Nanobody substitutions against a Campylobacter phosphatidylinositol-4-phosphate 5-kinase

The target was phosphatidylinositol-4-phosphate 5-kinase, possibly a single domain of it, from an unclassified Campylobacter.

Target sequence: MIPYNEDYQIYGIKREFYPNGSLKSELSYKTGRPDGISREFYENGHVYEESRYKNGLETEKFVTFYPVDSIQIEGEKLNGNFVGSFKEYYENKQLENEANFNKNGKKRR

Starting nanobody, numbered sequentially rather than by an antibody scheme: QVQLQESGGGLVQAGGSLRLSCAASGNPYKTYKLGWYRQAPGKEREFVAAISRTGIINYADSVKGRFTISRDNAKNTVYLQMNSLKPEDTAVYYCASRSGVYWGQGTQVTVSS

Computed backbone of the complex, before any changes:
């Protein structure tokens, strides 16, 4: 039996599983770096986080969820930093915080 | 609201060890994944390590094998064990949520030769 480890890749995807067999995480790799879609899951099978990487850095859409599938945070990233519009919600889906990150990645009040 | 409080920084000789702590309070889903970042004078802030509530761990290449991140879910506290410290590890270390929305005040780590 070959043990799973973080450097092992099948078609460039590293997966981890909860003891009950449900998917815990999946992370796409190219040349040993995160590249492509990454997902992390709650034990109930719902997505906690969805993100995308390019050459090891977070880029494009970033979303986190509450365990009941409602959006917690949504925004965009470039080179690992938030850019543009950012929104954070309460579990009841009402807007909690809103920000706009400028071209230097600074949060505006 | 979420609050993050770092502790454990200080002055240490090269080759030594320090253990940082980050106590998190507030909404547990906003602190589901926590991490450490550091910023040295005149440099950009860089990722160090992160850990989720279920034990998914990521490290920066520069600290693999020397630093170990861990989490006590009952205390909602994350630890960074830093071994084999080098002067290049000198920085302010920040605890932050994985999303980058919530940040602690930072704790200074100084590694002298």
């Amino acid at each position: 039996m070959i043990p799973y480890n973080e450097d092992y890749q099948i078609y460039g995807i590293k997966r981890e599983f909860y003891p009950n067999g449900s998917l815990k995480s999946e992370l796409s790799y190219k040349t040993g770096r995160p590249d492509g879609i990454s997902r992390e899951f709650y034990e109930n099978g719902h997505v906690y986080e969805e993100s995308r990487y390019k050459n090891g850095l977070e880029t494009e859409k970033f979303v986190t969820f509450y365990p009941v599938d409602s959006i917690q945070i949504e925004g965009e990233k470039l080179n690992g930093n938030f850019v543009g519009s950012f929104k954070e919600y309460y579990e009841n889906k009402q807007l909690e915080n809103e920000a706009n990150f400028n071209k230097n990645g600074k949060k505006r009040r | 609201q979420v609050q993050l409080q770092e502790s454990g920084g200080g002055l240490v000789q090269a080759g030594g060890s320090l253990r940082l702590s980050c106590a998190a309070s507030g909404n547990p889903y906003k602190t589901y994944k926590l991490g450490w970042y550091r910023q040295a004078p005149g440099k950009e802030r860089e990722f160090v390590a992160a850990i989720s509530r279920t034990g998914i761990i990521n490290y920066a290449d520069s600290v693999k094998g020397r630093f170990t991140i861990s989490r006590d879910n009952a205390k909602n506290t994350v630890y960074l064990q830093m071994n084999s410290l080098k002067p290049e590890d000198t920085a302010v270390y920040y605890c932050a949520s994985r999303s980058g929305v919530y940040w602690g005040q930072g704790t200074q780590v100084t590694v002298s030769s």

All structures and binding outcomes here were computed, not measured.

1. The first mutant was p.Lys30Arg/p.Ser99Asp. In the binder's CDR1, Lys30 formed salt bridges with target Glu88 and Glu96, while Ser99 in CDR3 lay against target Phe62. The pair underperformed the starting design in silico. No reliable pose emerged, so neither substitution could be singled out, although aspartate may be a poor neighbor for an aromatic ring.

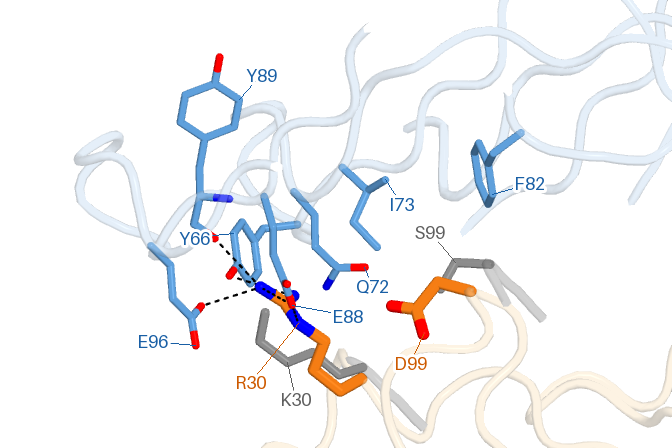
The p.Lys30Arg/p.Ser99Asp sites, with old side chains in gray, new ones in orange and target residues, including Phe82, Glu88 and Glu96, in blue. Only one of the repeated predictions is pictured each time, with dashes for its possible hydrogen bonds; the text counts only contacts that most of the models share.

2. Next, p.Lys30His alone replaced the lysine that bridged those target glutamates. Computed binding went down. Histidine touched Glu88 and hydrogen-bonded to it, but the salt bridges were gone. Being shorter and mostly neutral, it probably complemented this acidic patch less well.

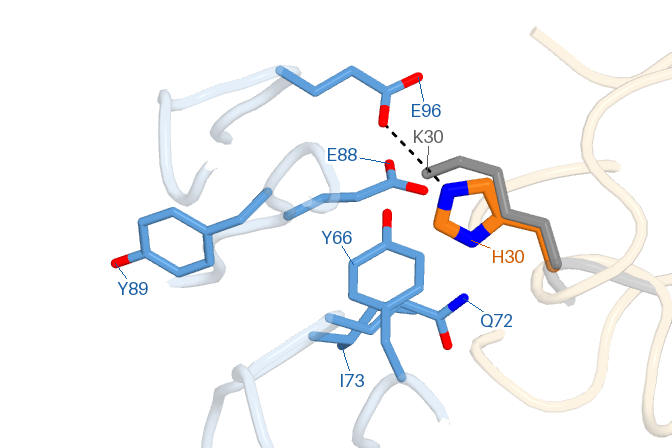
Close-up of p.Lys30His with target Gln72, Glu88 and Glu96.

3. In CDR2, p.Thr54Ser removed a methyl group from a residue that touched target Tyr18 and made a backbone hydrogen bond to target Lys24. The substitution was computed to be favorable, giving a new best design so far. Serine kept those contacts and added a hydrogen bond to target Glu40, perhaps because its hydroxyl could turn more freely. Elsewhere, binder Ile56 and Ser99 gained packing, while binder Tyr102 lost its hydrogen bond to target Glu88.

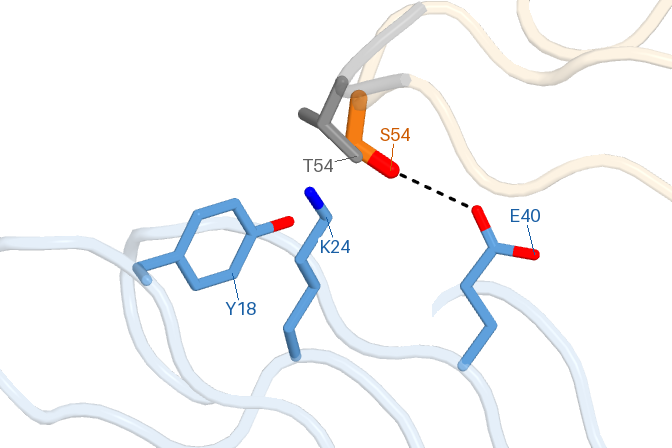
Close-up of p.Thr54Ser with target Tyr18, Lys24 and Glu40.

4. With Ser54 carried forward, the next mutant was p.Tyr29Leu/p.Ser52Ala. Tyr29 in CDR1 rested on target Tyr66 and Pro67, its backbone bonded to target Gln72, and Ser52 in CDR2 hydrogen-bonded to target Glu40. Computed binding was about level with the best design so far. Leucine preserved the tyrosine's contacts, suggesting that a hydrophobic side chain could suffice. Alanine made no lasting contact, and binder Ser54 also let go of Glu40, at no evident net cost.

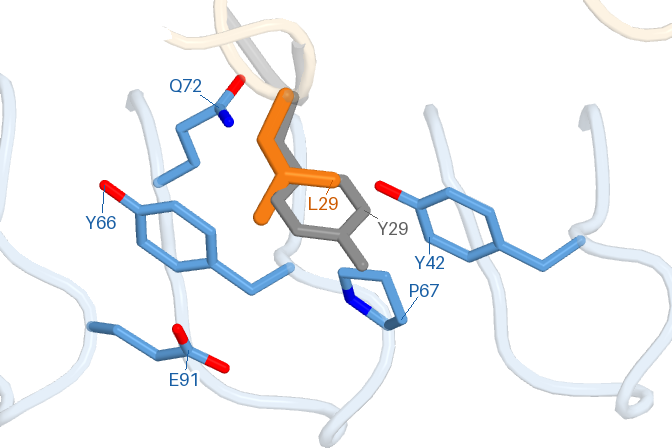
Close-up of p.Tyr29Leu with target Tyr66, Pro67 and Gln72.

5. With p.Ser52Trp, a bulky ring replaced the small serine bonded to target Glu40. The modelled interaction got weaker. Tryptophan still bonded to Glu40 and packed against it and target Tyr48, and binder Tyr29 and Tyr102 gained contacts. However, binder Lys33 lost its hold on Glu40 and Tyr48, and binder Ser54 lost its backbone bond to target Lys24. The ring seemed to crowd its neighbors.

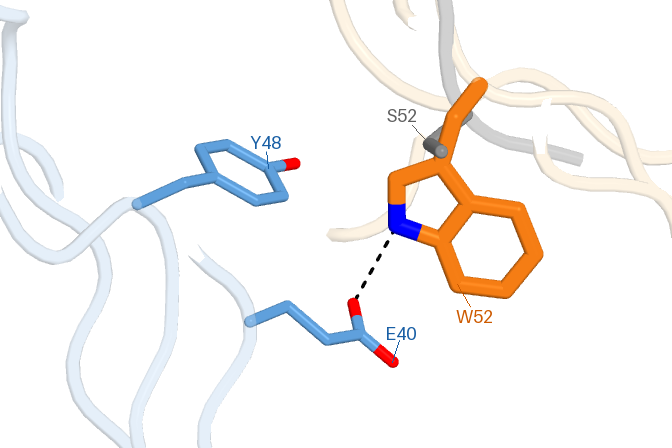
Close-up of p.Ser52Trp with target Glu40 and Tyr48.

6. The p.Ser99Ala substitution took the hydroxyl off a CDR3 residue now lying against target Ile73 and Phe86. It was computed to be neutral. Alanine retained both neighbors and also touched target Phe62, so this hydrophobic patch apparently accepted either small side chain.

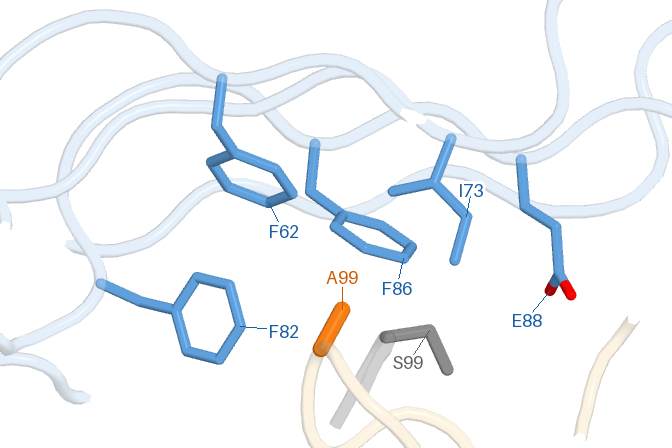
Close-up of p.Ser99Ala with target Phe62, Ile73 and Phe86.

7. In CDR1, p.Lys33Glu reversed the charge of a lysine that formed salt bridges with target Glu40 and Glu49 and leaned on target Tyr48. Computed binding hardly moved, even though the new glutamate sat near those same acids. Either the salt bridges were worth little, or gains elsewhere compensated: binder Tyr29 reached target Tyr42, and binder Tyr102 bonded to target Glu88 again.

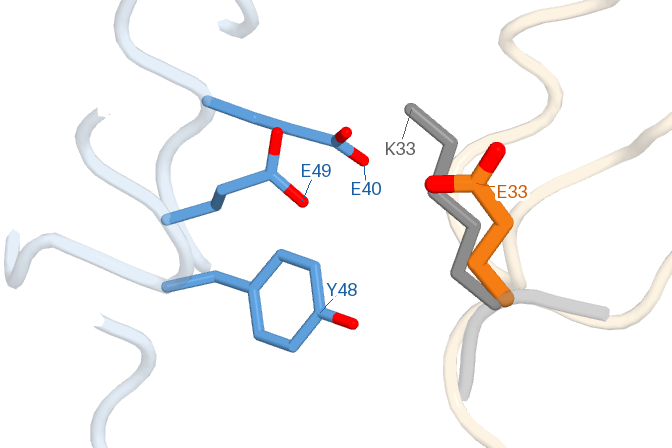
Close-up of p.Lys33Glu with target Glu40, Tyr48 and Glu49.

8. The p.Arg98His mutant altered a CDR3 arginine that paired with target Glu49 and Glu58 and touched target Phe62, close to the positive charge of target Lys77. It performed about as well in silico as the best design so far. Histidine instead packed against target Tyr48 and hydrogen-bonded to it. That contact, with relief from repulsion by Lys77, may have offset the lost salt bridges.

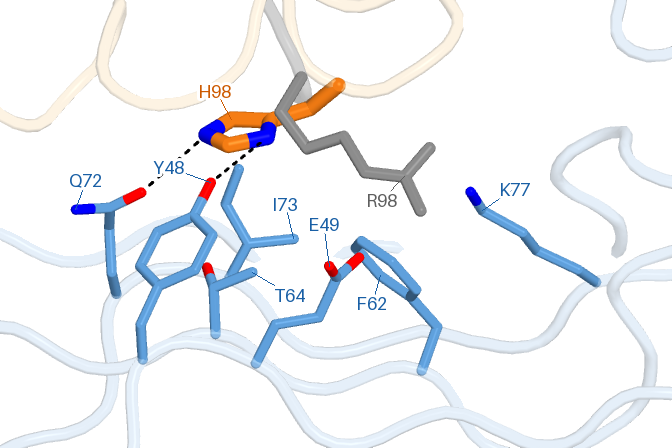
Close-up of p.Arg98His with target Tyr48, Glu49, Phe62 and Lys77.

9. Then p.Ser54Gly removed the side chain that touched target Tyr18 and bonded to target Glu40. The modelled interaction was essentially unchanged. Only the backbone bond to target Lys24 remained, which suggested that serine's advantage over threonine owed more to small size than to its hydroxyl.

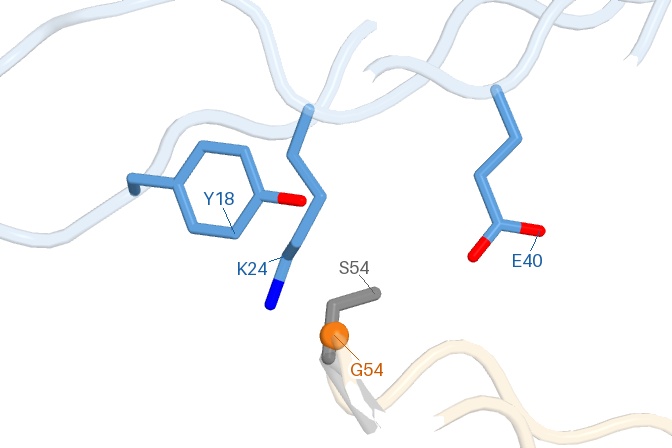
Close-up of p.Ser54Gly with target Tyr18, Lys24 and Glu40.

10. With p.Tyr29Arg, a positive charge replaced the ring lying on target Tyr66 and Pro67. This mutant was expected to be a weaker binder. Arginine kept that packing and the backbone bond to target Gln72, and even added a salt bridge to target Glu91, while binder Ser99 lost target Phe86. The contacts did not readily explain the drop, though a charged group may suit this surface less well than tyrosine or leucine.

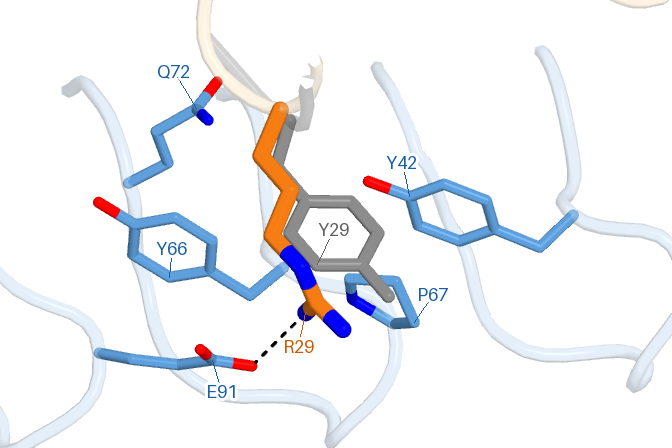
Close-up of p.Tyr29Arg with target Tyr66, Pro67, Gln72 and Glu91.

11. The p.Tyr29Glu/p.Ser54Asp mutant placed acids at the tyrosine on target Tyr66 and Pro67 and at the serine bonded to target Glu40. Computed binding went down sharply, and the complex could not be modelled reliably. Repulsion from target Glu91 and Glu40, respectively, was plausible, but the effects could not be separated.

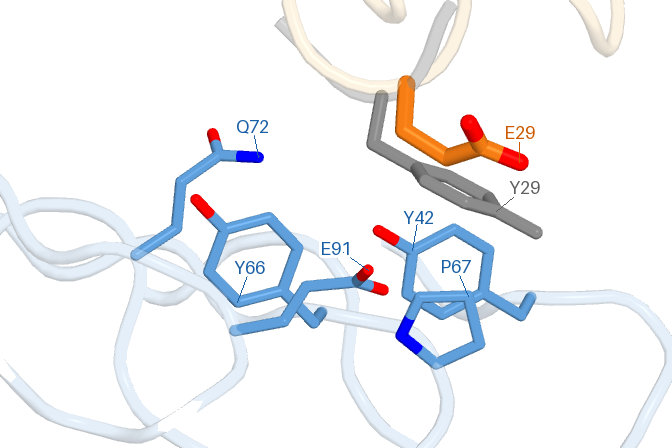
Close-up of p.Tyr29Glu, with the mutant laid onto the earlier design's pose, near target Tyr66, Pro67 and Glu91.

12. In p.Lys33Ser/p.Asn58Glu, one substitution shortened the lysine contacting target Glu40, Glu49 and Tyr48, and the other changed a CDR2 asparagine that only grazed target Tyr53. The combination was computed to be strongly unfavorable. Neither new residue held a contact, the nanobody shifted, and CDR3 lost its packing on target Phe62, Ile73 and Phe86. Since glutamate had been tolerated at binder position 33, losing the positive charge was unlikely to be the whole explanation.

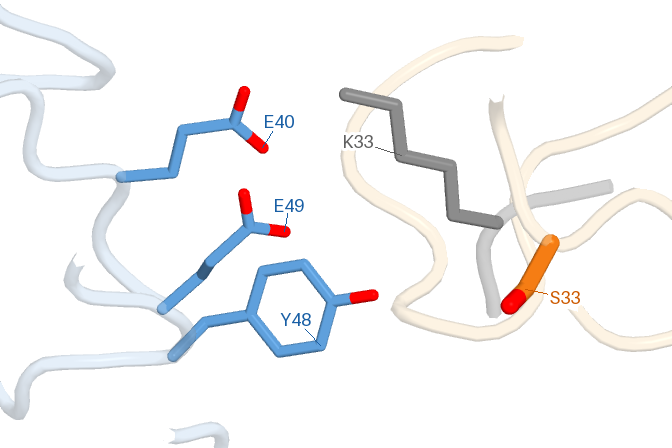
Close-up of p.Lys33Ser with target Glu40, Tyr48 and Glu49.

13. The p.Lys30Tyr substitution put an aromatic ring in place of the lysine paired with target Glu88 and Glu96. The modelled interaction got much weaker. Tyrosine hydrogen-bonded to both glutamates, while binder Ser54 lost its bond to target Glu40. As with histidine, hydrogen bonding seemed a poor replacement for lysine's charge and flexibility.

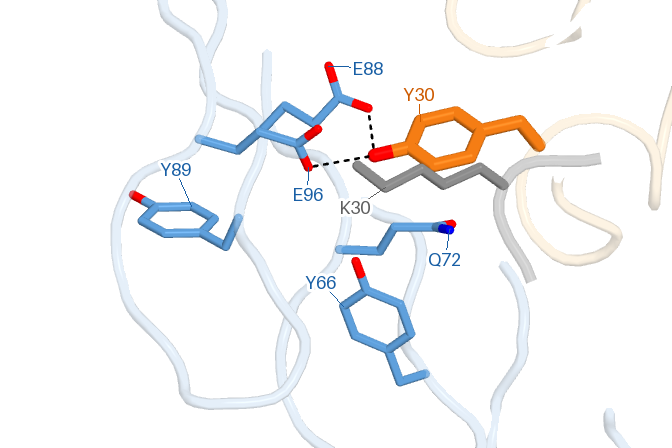
Close-up of p.Lys30Tyr with target Glu88 and Glu96.

14. With p.Ser52Thr, a methyl group was added to the serine bonded to target Glu40. The mutant underperformed in silico. Threonine only brushed Glu40, binder Ser54 lost its bond there, and binder Ile56 slipped off target Ser25. The alanine-containing mutant had suffered similar losses without penalty, so extra bulk was the likelier cause, as with tryptophan.

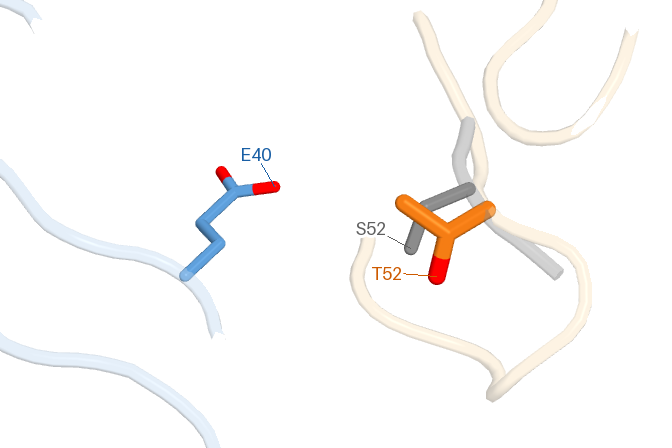
Close-up of p.Ser52Thr with target Glu40.

15. Next, p.Lys33Arg exchanged one base for another at the position contacting target Glu40, Glu49 and Tyr48. Computed binding went up, and this became the best design so far. Arginine stayed on Tyr48 without forming the salt bridges, and binder Tyr29 gained target Tyr42. Its flat guanidinium group may have suited the aromatic ring, but the contacts left the gain largely unexplained.

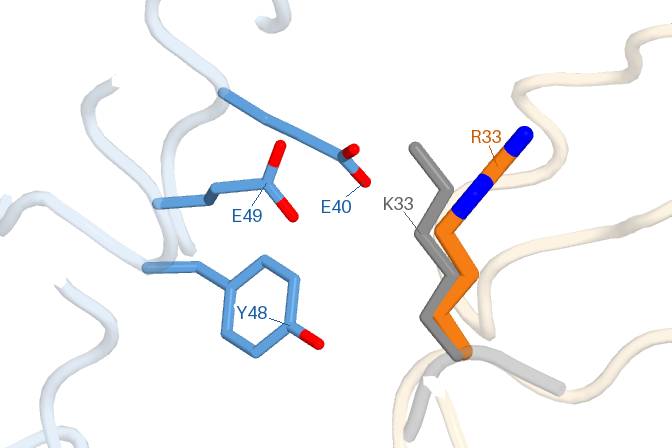
Close-up of p.Lys33Arg with target Glu40, Tyr48 and Glu49.

16. On the Arg33/Ser54 background came p.Tyr32Phe/p.Tyr102Asn. Tyr32 in CDR1 packed against target Tyr42 and Tyr48, and Tyr102 in CDR3 hydrogen-bonded to target Glu96. The mutant was expected to be a stronger binder and was carried forward. Phenylalanine kept the aromatic packing, while asparagine made no persistent contact. The pose shifted: binder Lys30 now packed against target Gln72 and Glu88, binder Arg33 left Tyr48 to bond with target Tyr53, and binder Ser54 lost target Tyr18 and its backbone bond to target Lys24. This reseating may explain the gain, but neither substitution was tested alone.

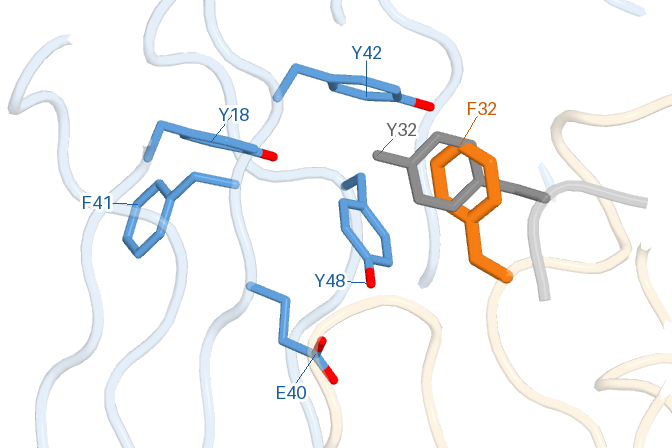
Close-up of p.Tyr32Phe with target Tyr42 and Tyr48.

17. In CDR2, p.Arg53Met replaced an arginine that made only glancing contact with target Tyr48. Computed binding stayed about the same, and the substitution was not kept. Methionine was just as peripheral, which probably explained why the charge mattered so little.

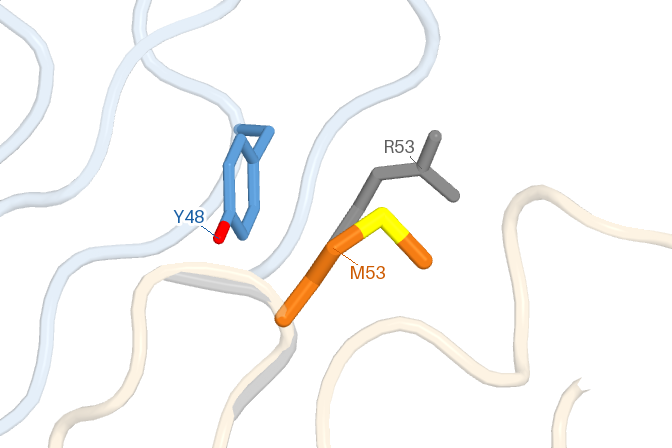
Close-up of p.Arg53Met with target Tyr48.

The best design overall was mutant 16, p.Tyr32Phe/p.Lys33Arg/p.Thr54Ser/p.Tyr102Asn, which was expected to be a much stronger binder than the starting nanobody.

Final sequence: QVQLQESGGGLVQAGGSLRLSCAASGNPYKTFRLGWYRQAPGKEREFVAAISRSGIINYADSVKGRFTISRDNAKNTVYLQMNSLKPEDTAVYYCASRSGVNWGQGTQVTVSS

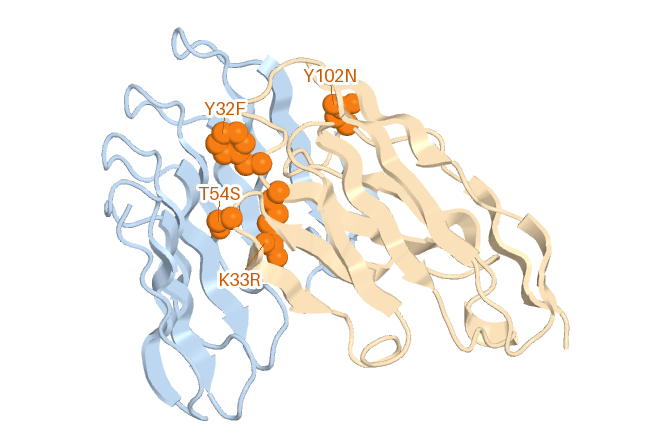
The final complex, with the target in pale blue, the binder in pale orange and side chains that differ from the start as orange spheres.

For this target, the predictions favored a CDR1 with lysine at binder position 30, facing target Glu88 and Glu96, and uncharged, hydrophobic side chains around it: tyrosine or possibly leucine at 29 on target Tyr66 and Pro67, and an aromatic ring at 32 on target Tyr42 and Tyr48. Arginine did best at 33, ending up bonded to target Tyr53. In CDR2, small residues were preferred at 52 and 54, beside target Glu40. Binder positions 53, 98 and 99 each tolerated an alternative, and the tyrosine at 102 was dispensable alongside Phe32.

The final model also used the framework, which no substitution probed. Binder Tyr37 and Trp103 packed on target Phe82, binder Phe47 lay on target Leu57, and binder Glu44 and Asp61 paired with target Lys106 and target Arg33, respectively.

The predictions argued against rings at binder position 30, anything larger than serine at 52, threonine at 54 and a charge at 29. The combinations of Arg30 with Asp99, Glu29 with Asp54, and Ser33 with Glu58, each introducing acid, also fared poorly. Salt bridges alone were an unreliable guide, since they appeared important at position 30 but expendable at 33 and 98.